Client: The target is a GrpB family protein from Sphingomonadales: MIEIIAHNPLWEKDFMVEREAIRSAMGESLITLHHIGSTAIPGIHAKPVIDMLAVTTSLDALEEAAPALAALGYQAMGAYGIDGRRYFRKDDASGRRTHHLHGYAAGSADIERHLAFRDYLRAHPDIAAQYSLLKQRLVAGAEDYIEGKAPFVLKTQTDALTWYRGRPRAY

The starting minibinder is: QSFEELIKTELSDEDAEELAEDFLSQVPSPEAVEYFLKKFKKAKEEGNKKAYRKALFVLYQYLNSR

Backbone model:
Amino acid sequence: MIEIIAHNPLWEKDFMVEREAIRSAMGESLITLHHIGSTAIPGIHAKPVIDMLAVTTSLDALEEAAPALAALGYQAMGAYGIDGRRYFRKDDASGRRTHHLHGYAAGSADIERHLAFRDYLRAHPDIAAQYSLLKQRLVAGAEDYIEGKAPFVLKTQTDALTWYRGRPRAY
Amino acid sequence: QSFEELIKTELSDEDAEELAEDFLSQVPSPEAVEYFLKKFKKAKEEGNKKAYRKALFVLYQYLNSR
């Protein structure tokens, strides 16, 4: 059963606490950590799982940090089907998923793809609300959750990348 | 663990849905998405976990050949 809830402002606080722990564990290999996914976007119903994107100096450096991340409760999953990614998952004591960590080396196009999606929906609350209503209908059984989301996500990702790349630059 | 190794093991329904979500979010072509959604729907309606994993592998190969 897929469970989604209304946006919880405490998700950002959860992210900020986790960010400091991950920064300490990864040290100089971490360039920056971003809150991504639906929990990073106000107005969207989401699974209560914090998705994070780590921009790292290299994938080798990220792999070397895996024991320190394991001490925080992160299970290393390798690329998990996406070349150029290192994926980690964290569960609470009851076995419920709480965090996903997506690691990419600086310069990866996947970084832009994730940030564009987040920033576009943050900048367009009407589109975020459409996504939230779609998710709620799908959870209520309108159709398969993955199949029902895919057209919206594809269109939004395409629009987000165009928008993100077309934003005015300084000067 | 490589994706080829994941195909050789039994995925839980939750893990398979997560992988499908990840892969579909990265497909740039509406035609390819529509094709693979038909495959996922058919496999799910038939309760065929092997066909579902095959559809995931085909999508993976598409993403890595672009």

Consultant: All structures and binding outcomes here come from computation, not measurement.

Client: What does the first round, S25E+P28Y+N64Q, do for the binder?

Consultant: The modelled interface improves, making this the working design. On helix 2, E25 forms a backbone hydrogen bond with target Q157. Loop residue Y28 lies against target R113, Q157 and L161, where proline had no steady contact, and Q64 on helix 4 hydrogen-bonds to the target's G81 backbone. No single mutation can be credited.

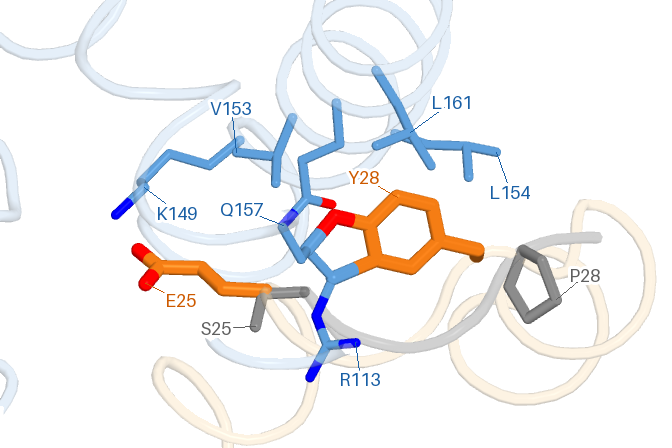
P28Y and S25E beside target R113, K149, V153, L154, Q157 and L161, with old side chains gray, new ones orange and target residues blue. The close-ups each come from a single predicted structure, whose polar contacts are dashed; the description keeps to bonds found in a majority of the models.

Client: How does F3Y+L11Y+L19M fare?

Consultant: Computed binding goes down. On helix 1, F3 rests against target Y80 and G81, and tyrosine loses both contacts, while positions 11 and 19 meet Y80 much as before. The added hydroxyl at position 3 may fit poorly, though its effect isn't isolated.

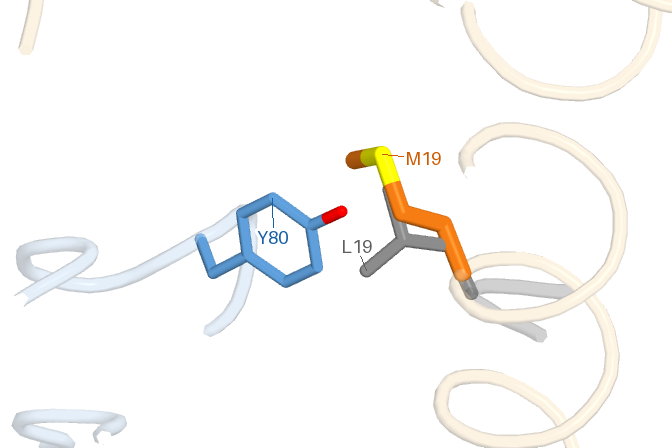
L19M next to target Y80.

Client: And K8L, on helix 1?

Consultant: It comes out far ahead in the prediction and joins the working design. Neither side chain steadily touches the target, so direct contacts don't explain this. Elsewhere, binder E25 gains a salt bridge to target R113, and binder Q26 switches its hydrogen bond from target H114 to D110, suggesting an indirect effect.

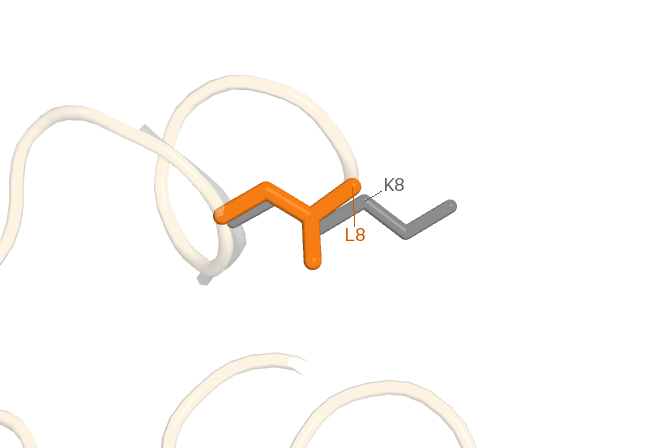
K8L, with no target residue near enough to draw.

Client: What about V33L, on helix 3?

Consultant: It is predicted to be beneficial and is kept. Valine touches target L154, while leucine reaches A150 too, probably covering this hydrophobic helix surface more fully.

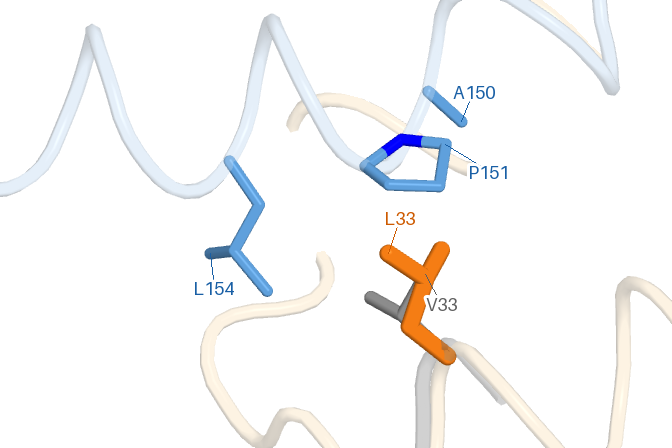
V33L near target A150, P151 and L154.

Client: What happens with D15L+E18S+F40Y?

Consultant: The modelled interface deteriorates sharply, and the binder cannot be placed reliably. In the working design, D15 and E18 on helix 2 both pair with target R89, and E18 also engages target R97 and Y87. Removing both acids from this basic patch is a plausible cause, although F40Y may contribute.

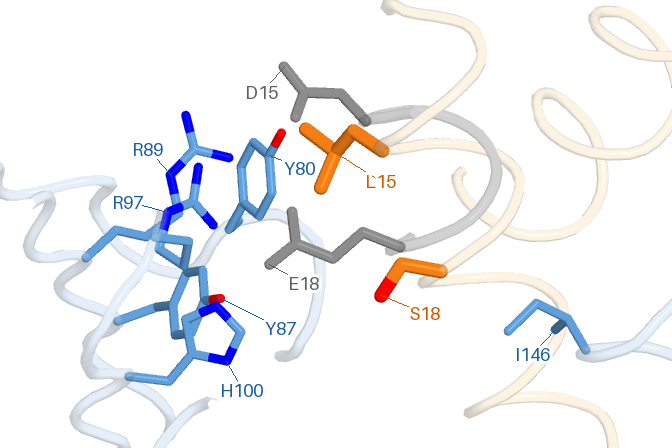
E18S and D15L laid onto the earlier pose, near target Y87, R89, R97 and H100.

Client: Does L33F change anything?

Consultant: It comes out behind in the prediction. The ring adds target P151 to leucine's contacts, but binder P30 loses target L154 and binder L37 loses target A150. The extra bulk may displace its neighbors.

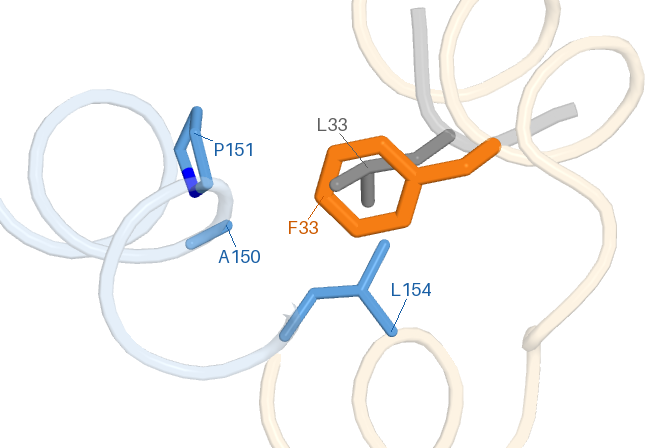
L33F against target A150, P151 and L154.

Client: What comes of E21Q+P30G+Y60I?

Consultant: Computed binding goes down steeply, leaving no trustworthy binding geometry. The original residues each have a target partner: E21 forms a salt bridge with K149, P30 touches L154, and Y60 touches G81. Lost charge, added flexibility or the missing aromatic ring could each matter.

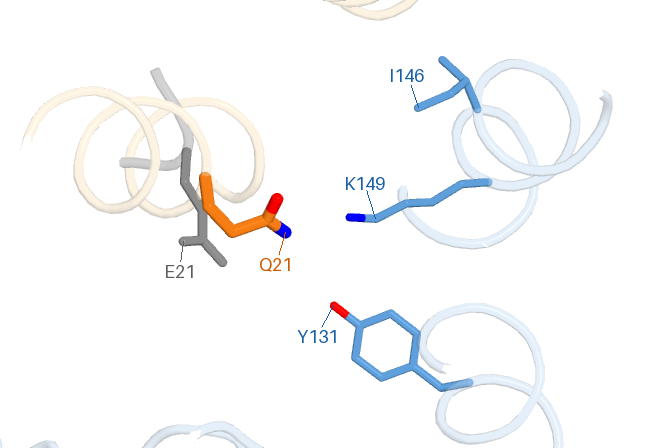
E21Q near target Y131, I146 and K149.

Client: And K44Y, on helix 3?

Consultant: It is predicted to destabilize the complex greatly. Lysine forms salt bridges with target D144 and E147, whereas tyrosine merely leans on D144. Packing apparently cannot replace a positive charge at this acidic patch.

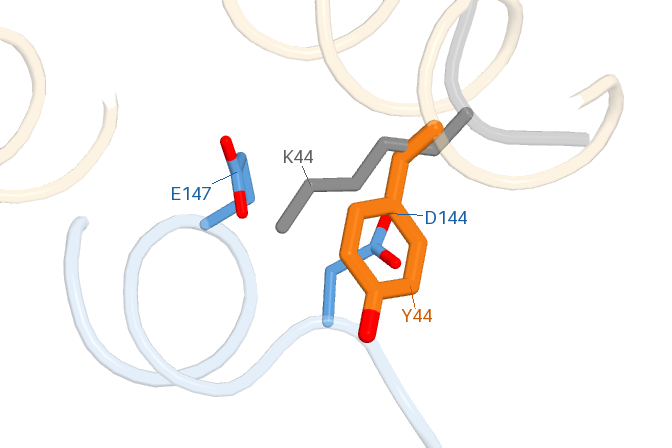
K44Y facing target D144 and E147.

Client: How about A20D, on helix 2?

Consultant: It is predicted to be strongly deleterious, and the binder sits differently. Alanine grazes target I146, while aspartate finds no steady partner. An acid may be unwelcome so near target D144 and E147, or may weaken the binder's helix.

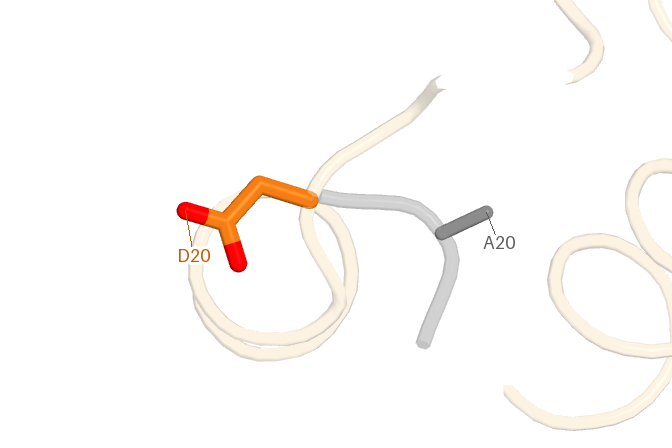
A20D, with the old binder laid onto the new pose and no target residue close enough to show.

Client: What does the round with L24R+F40Y+Y60E give?

Consultant: It falls far behind in the prediction, again with an altered pose. Y40 gains a hydrogen bond to target D144, but position 24 leaves target I146 and A150, and position 60 loses target G81. Placing charges at two largely nonpolar sites may disrupt the packing.

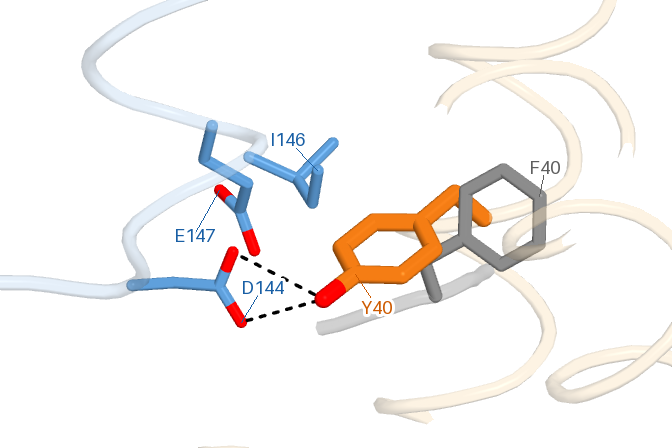
F40Y beside target D144, I146 and E147.

Client: And F40E alone?

Consultant: Computed binding drops a long way. On helix 3, F40 lies against target E147. Glutamate puts a negative charge beside both E147 and D144, and binder K44 and Y52 lose their bonds to E147. Repulsion is the likely reason.

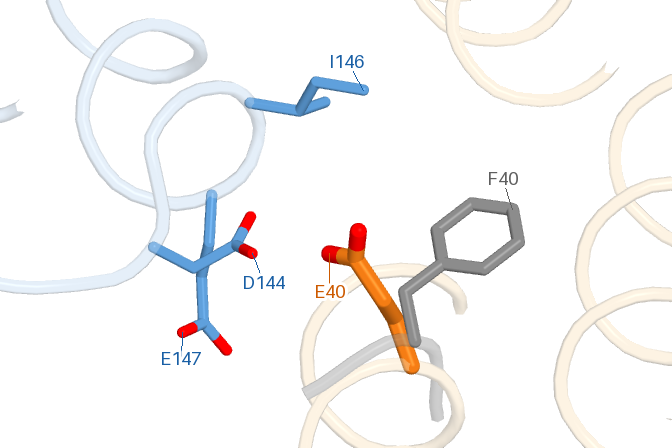
F40E near target D144, I146 and E147.

Client: Where does L6D+A20R+E21D land?

Consultant: It is predicted to be neutral, so the working design stays. R20 forms salt bridges with target D144 and E147, and the shorter D21 still pairs with target K149. However, binder F40, K44 and Y52 lose interactions with E147, and position 6 loses its faint contact with target Y80. Gains and losses may cancel.

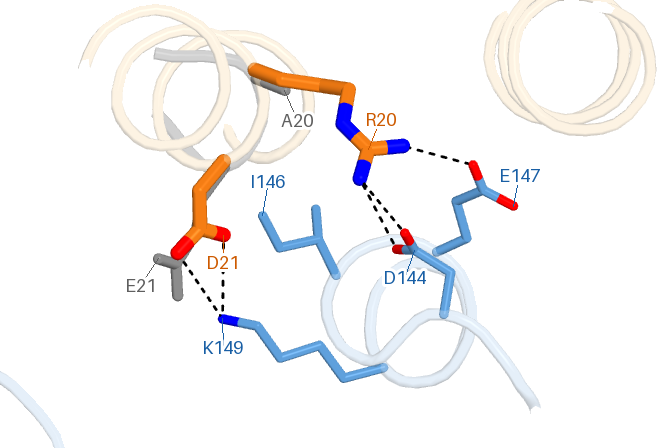
E21D and A20R among target D144, I146, E147 and K149.

Client: What about A20S+E25M+L33W?

Consultant: The modelled interface deteriorates markedly. S20 skims target I146 as alanine did. M25 gives up the salt bridge to target R113, and both M25 and W33 touch target V153. Given L33F, tryptophan may be too large, but this round cannot separate the causes.

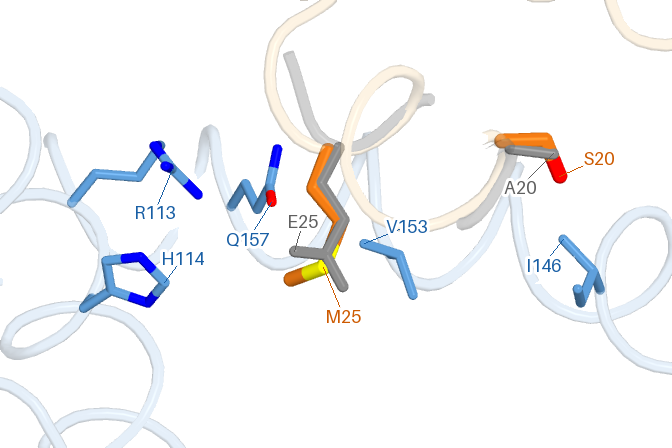
E25M and A20S near target R113, I146, V153 and Q157.

Client: And S29V, in the loop before helix 3?

Consultant: Computed binding is essentially unchanged, and the mutation isn't kept. Serine only brushes target L154 and valine has no lasting contact, so this side chain seems to contribute little.

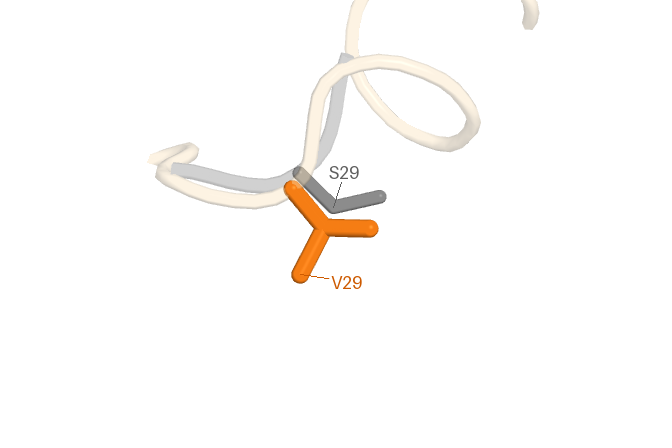
S29V, with no target residue within drawing range.

Client: How does L6I+D15W+V27F do?

Consultant: The combination is predicted to be highly deleterious. W15 spreads over target M77, Y80 and R89 but forfeits the salt bridge to R89. Positions 6 and 27 have little target contact before or after. The lost charge pair may matter, as may added bulk within the binder.

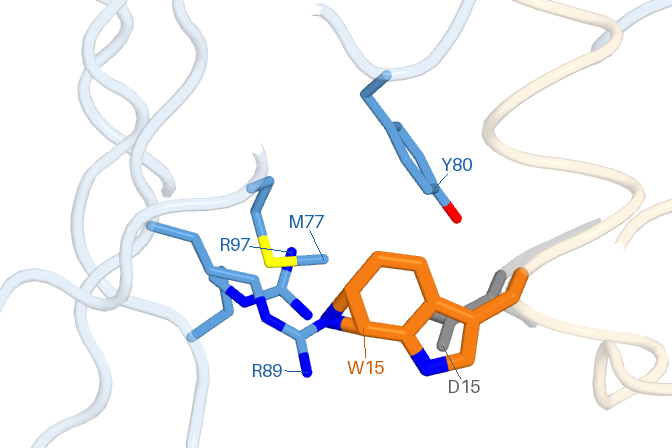
D15W beside target M77, Y80, R89 and R97.

Client: What does E25N do?

Consultant: It comes out level in the prediction, and E25 stays. Asparagine retains the backbone hydrogen bond with target Q157 but lacks the salt bridge to target R113, suggesting that bridge is dispensable.

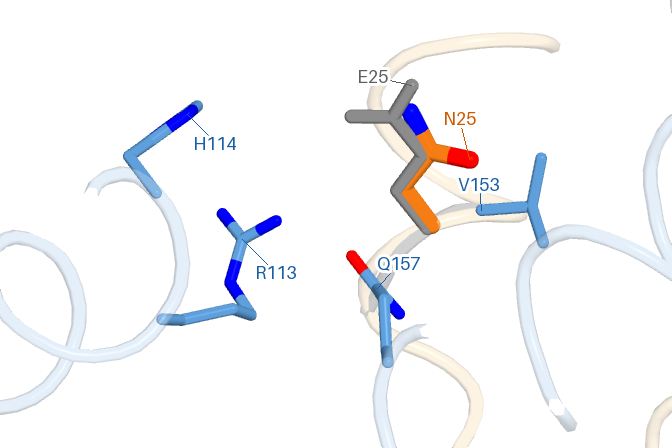
E25N near target R113, H114, V153 and Q157.

Client: And S29I+K44N+Y52R?

Consultant: Together they are predicted to destabilize the complex severely. N44 hydrogen-bonds to target E147 but loses lysine's salt bridges. Position 52, on helix 4, trades its hydrogen bond with E147 for a bridge to target D144, while I29 has no steady partner. Binder D15 also loses target R89. Relocating the positive charge apparently fails to compensate, though the effects are entangled.

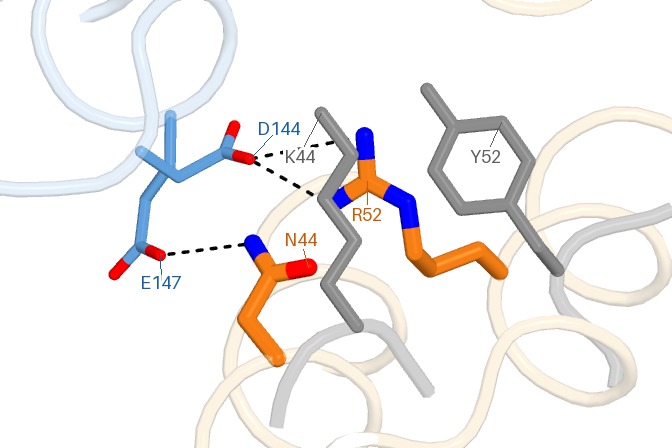
K44N and Y52R facing target D144 and E147.

Client: What happens with E25K?

Consultant: Computed binding goes down drastically, and no dependable pose emerges. Since neutral asparagine is tolerated here, the likely problem is placing a positive charge near target R113, more than losing the acid.

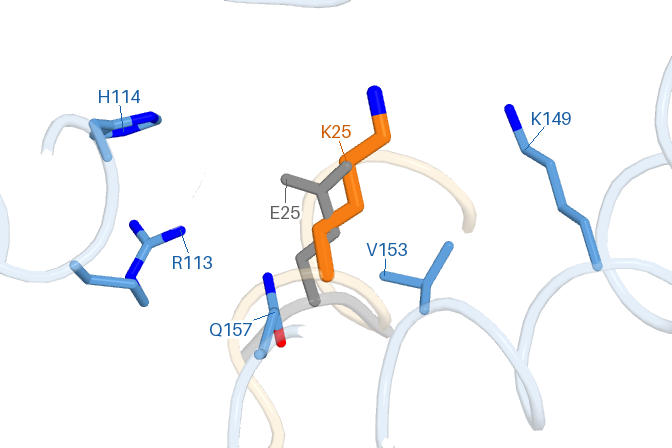
E25K near target R113, H114, K149, V153 and Q157.

Client: Which design is best overall?

Consultant: The working design carrying K8L+S25E+P28Y+V33L+N64Q, which comes out far ahead of the start in the prediction, with a confidently modelled interface: QSFEELILTELSDEDAEELAEDFLEQVYSPEALEYFLKKFKKAKEEGNKKAYRKALFVLYQYLQSR

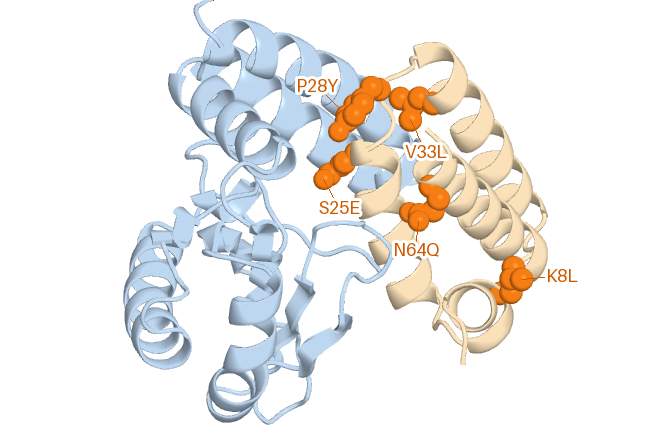
The final complex, with the target pale blue, the binder pale orange and mutated side chains as orange spheres.

Client: So what does this target want from a binder?

Consultant: The predictions favor matched charges around well-fitted hydrophobic contacts. On binder helix 2, acids at 15, 18, 21 and 22 meet target R89, R97, K149 and R85, though none is tested alone. Position 25 accepts glutamate or asparagine. The target's acidic D144 and E147 favor lysine at binder position 44, accompanied by F40 and Y52.

For packing, leucine is the preferred size at binder position 33, with P30 and L37 alongside it on the target's A150, P151 and L154. Binder F3, L19, F23 and Y60 cover the target loop from Y80 to I82, and binder Y28 lies against target R113. Leucine at binder position 8 is strongly favored despite making no steady contact.

The predictions argue against acids at binder positions 20 and 40, lysine at 25, aromatic bulk at 33, and losing the positive charge at 44.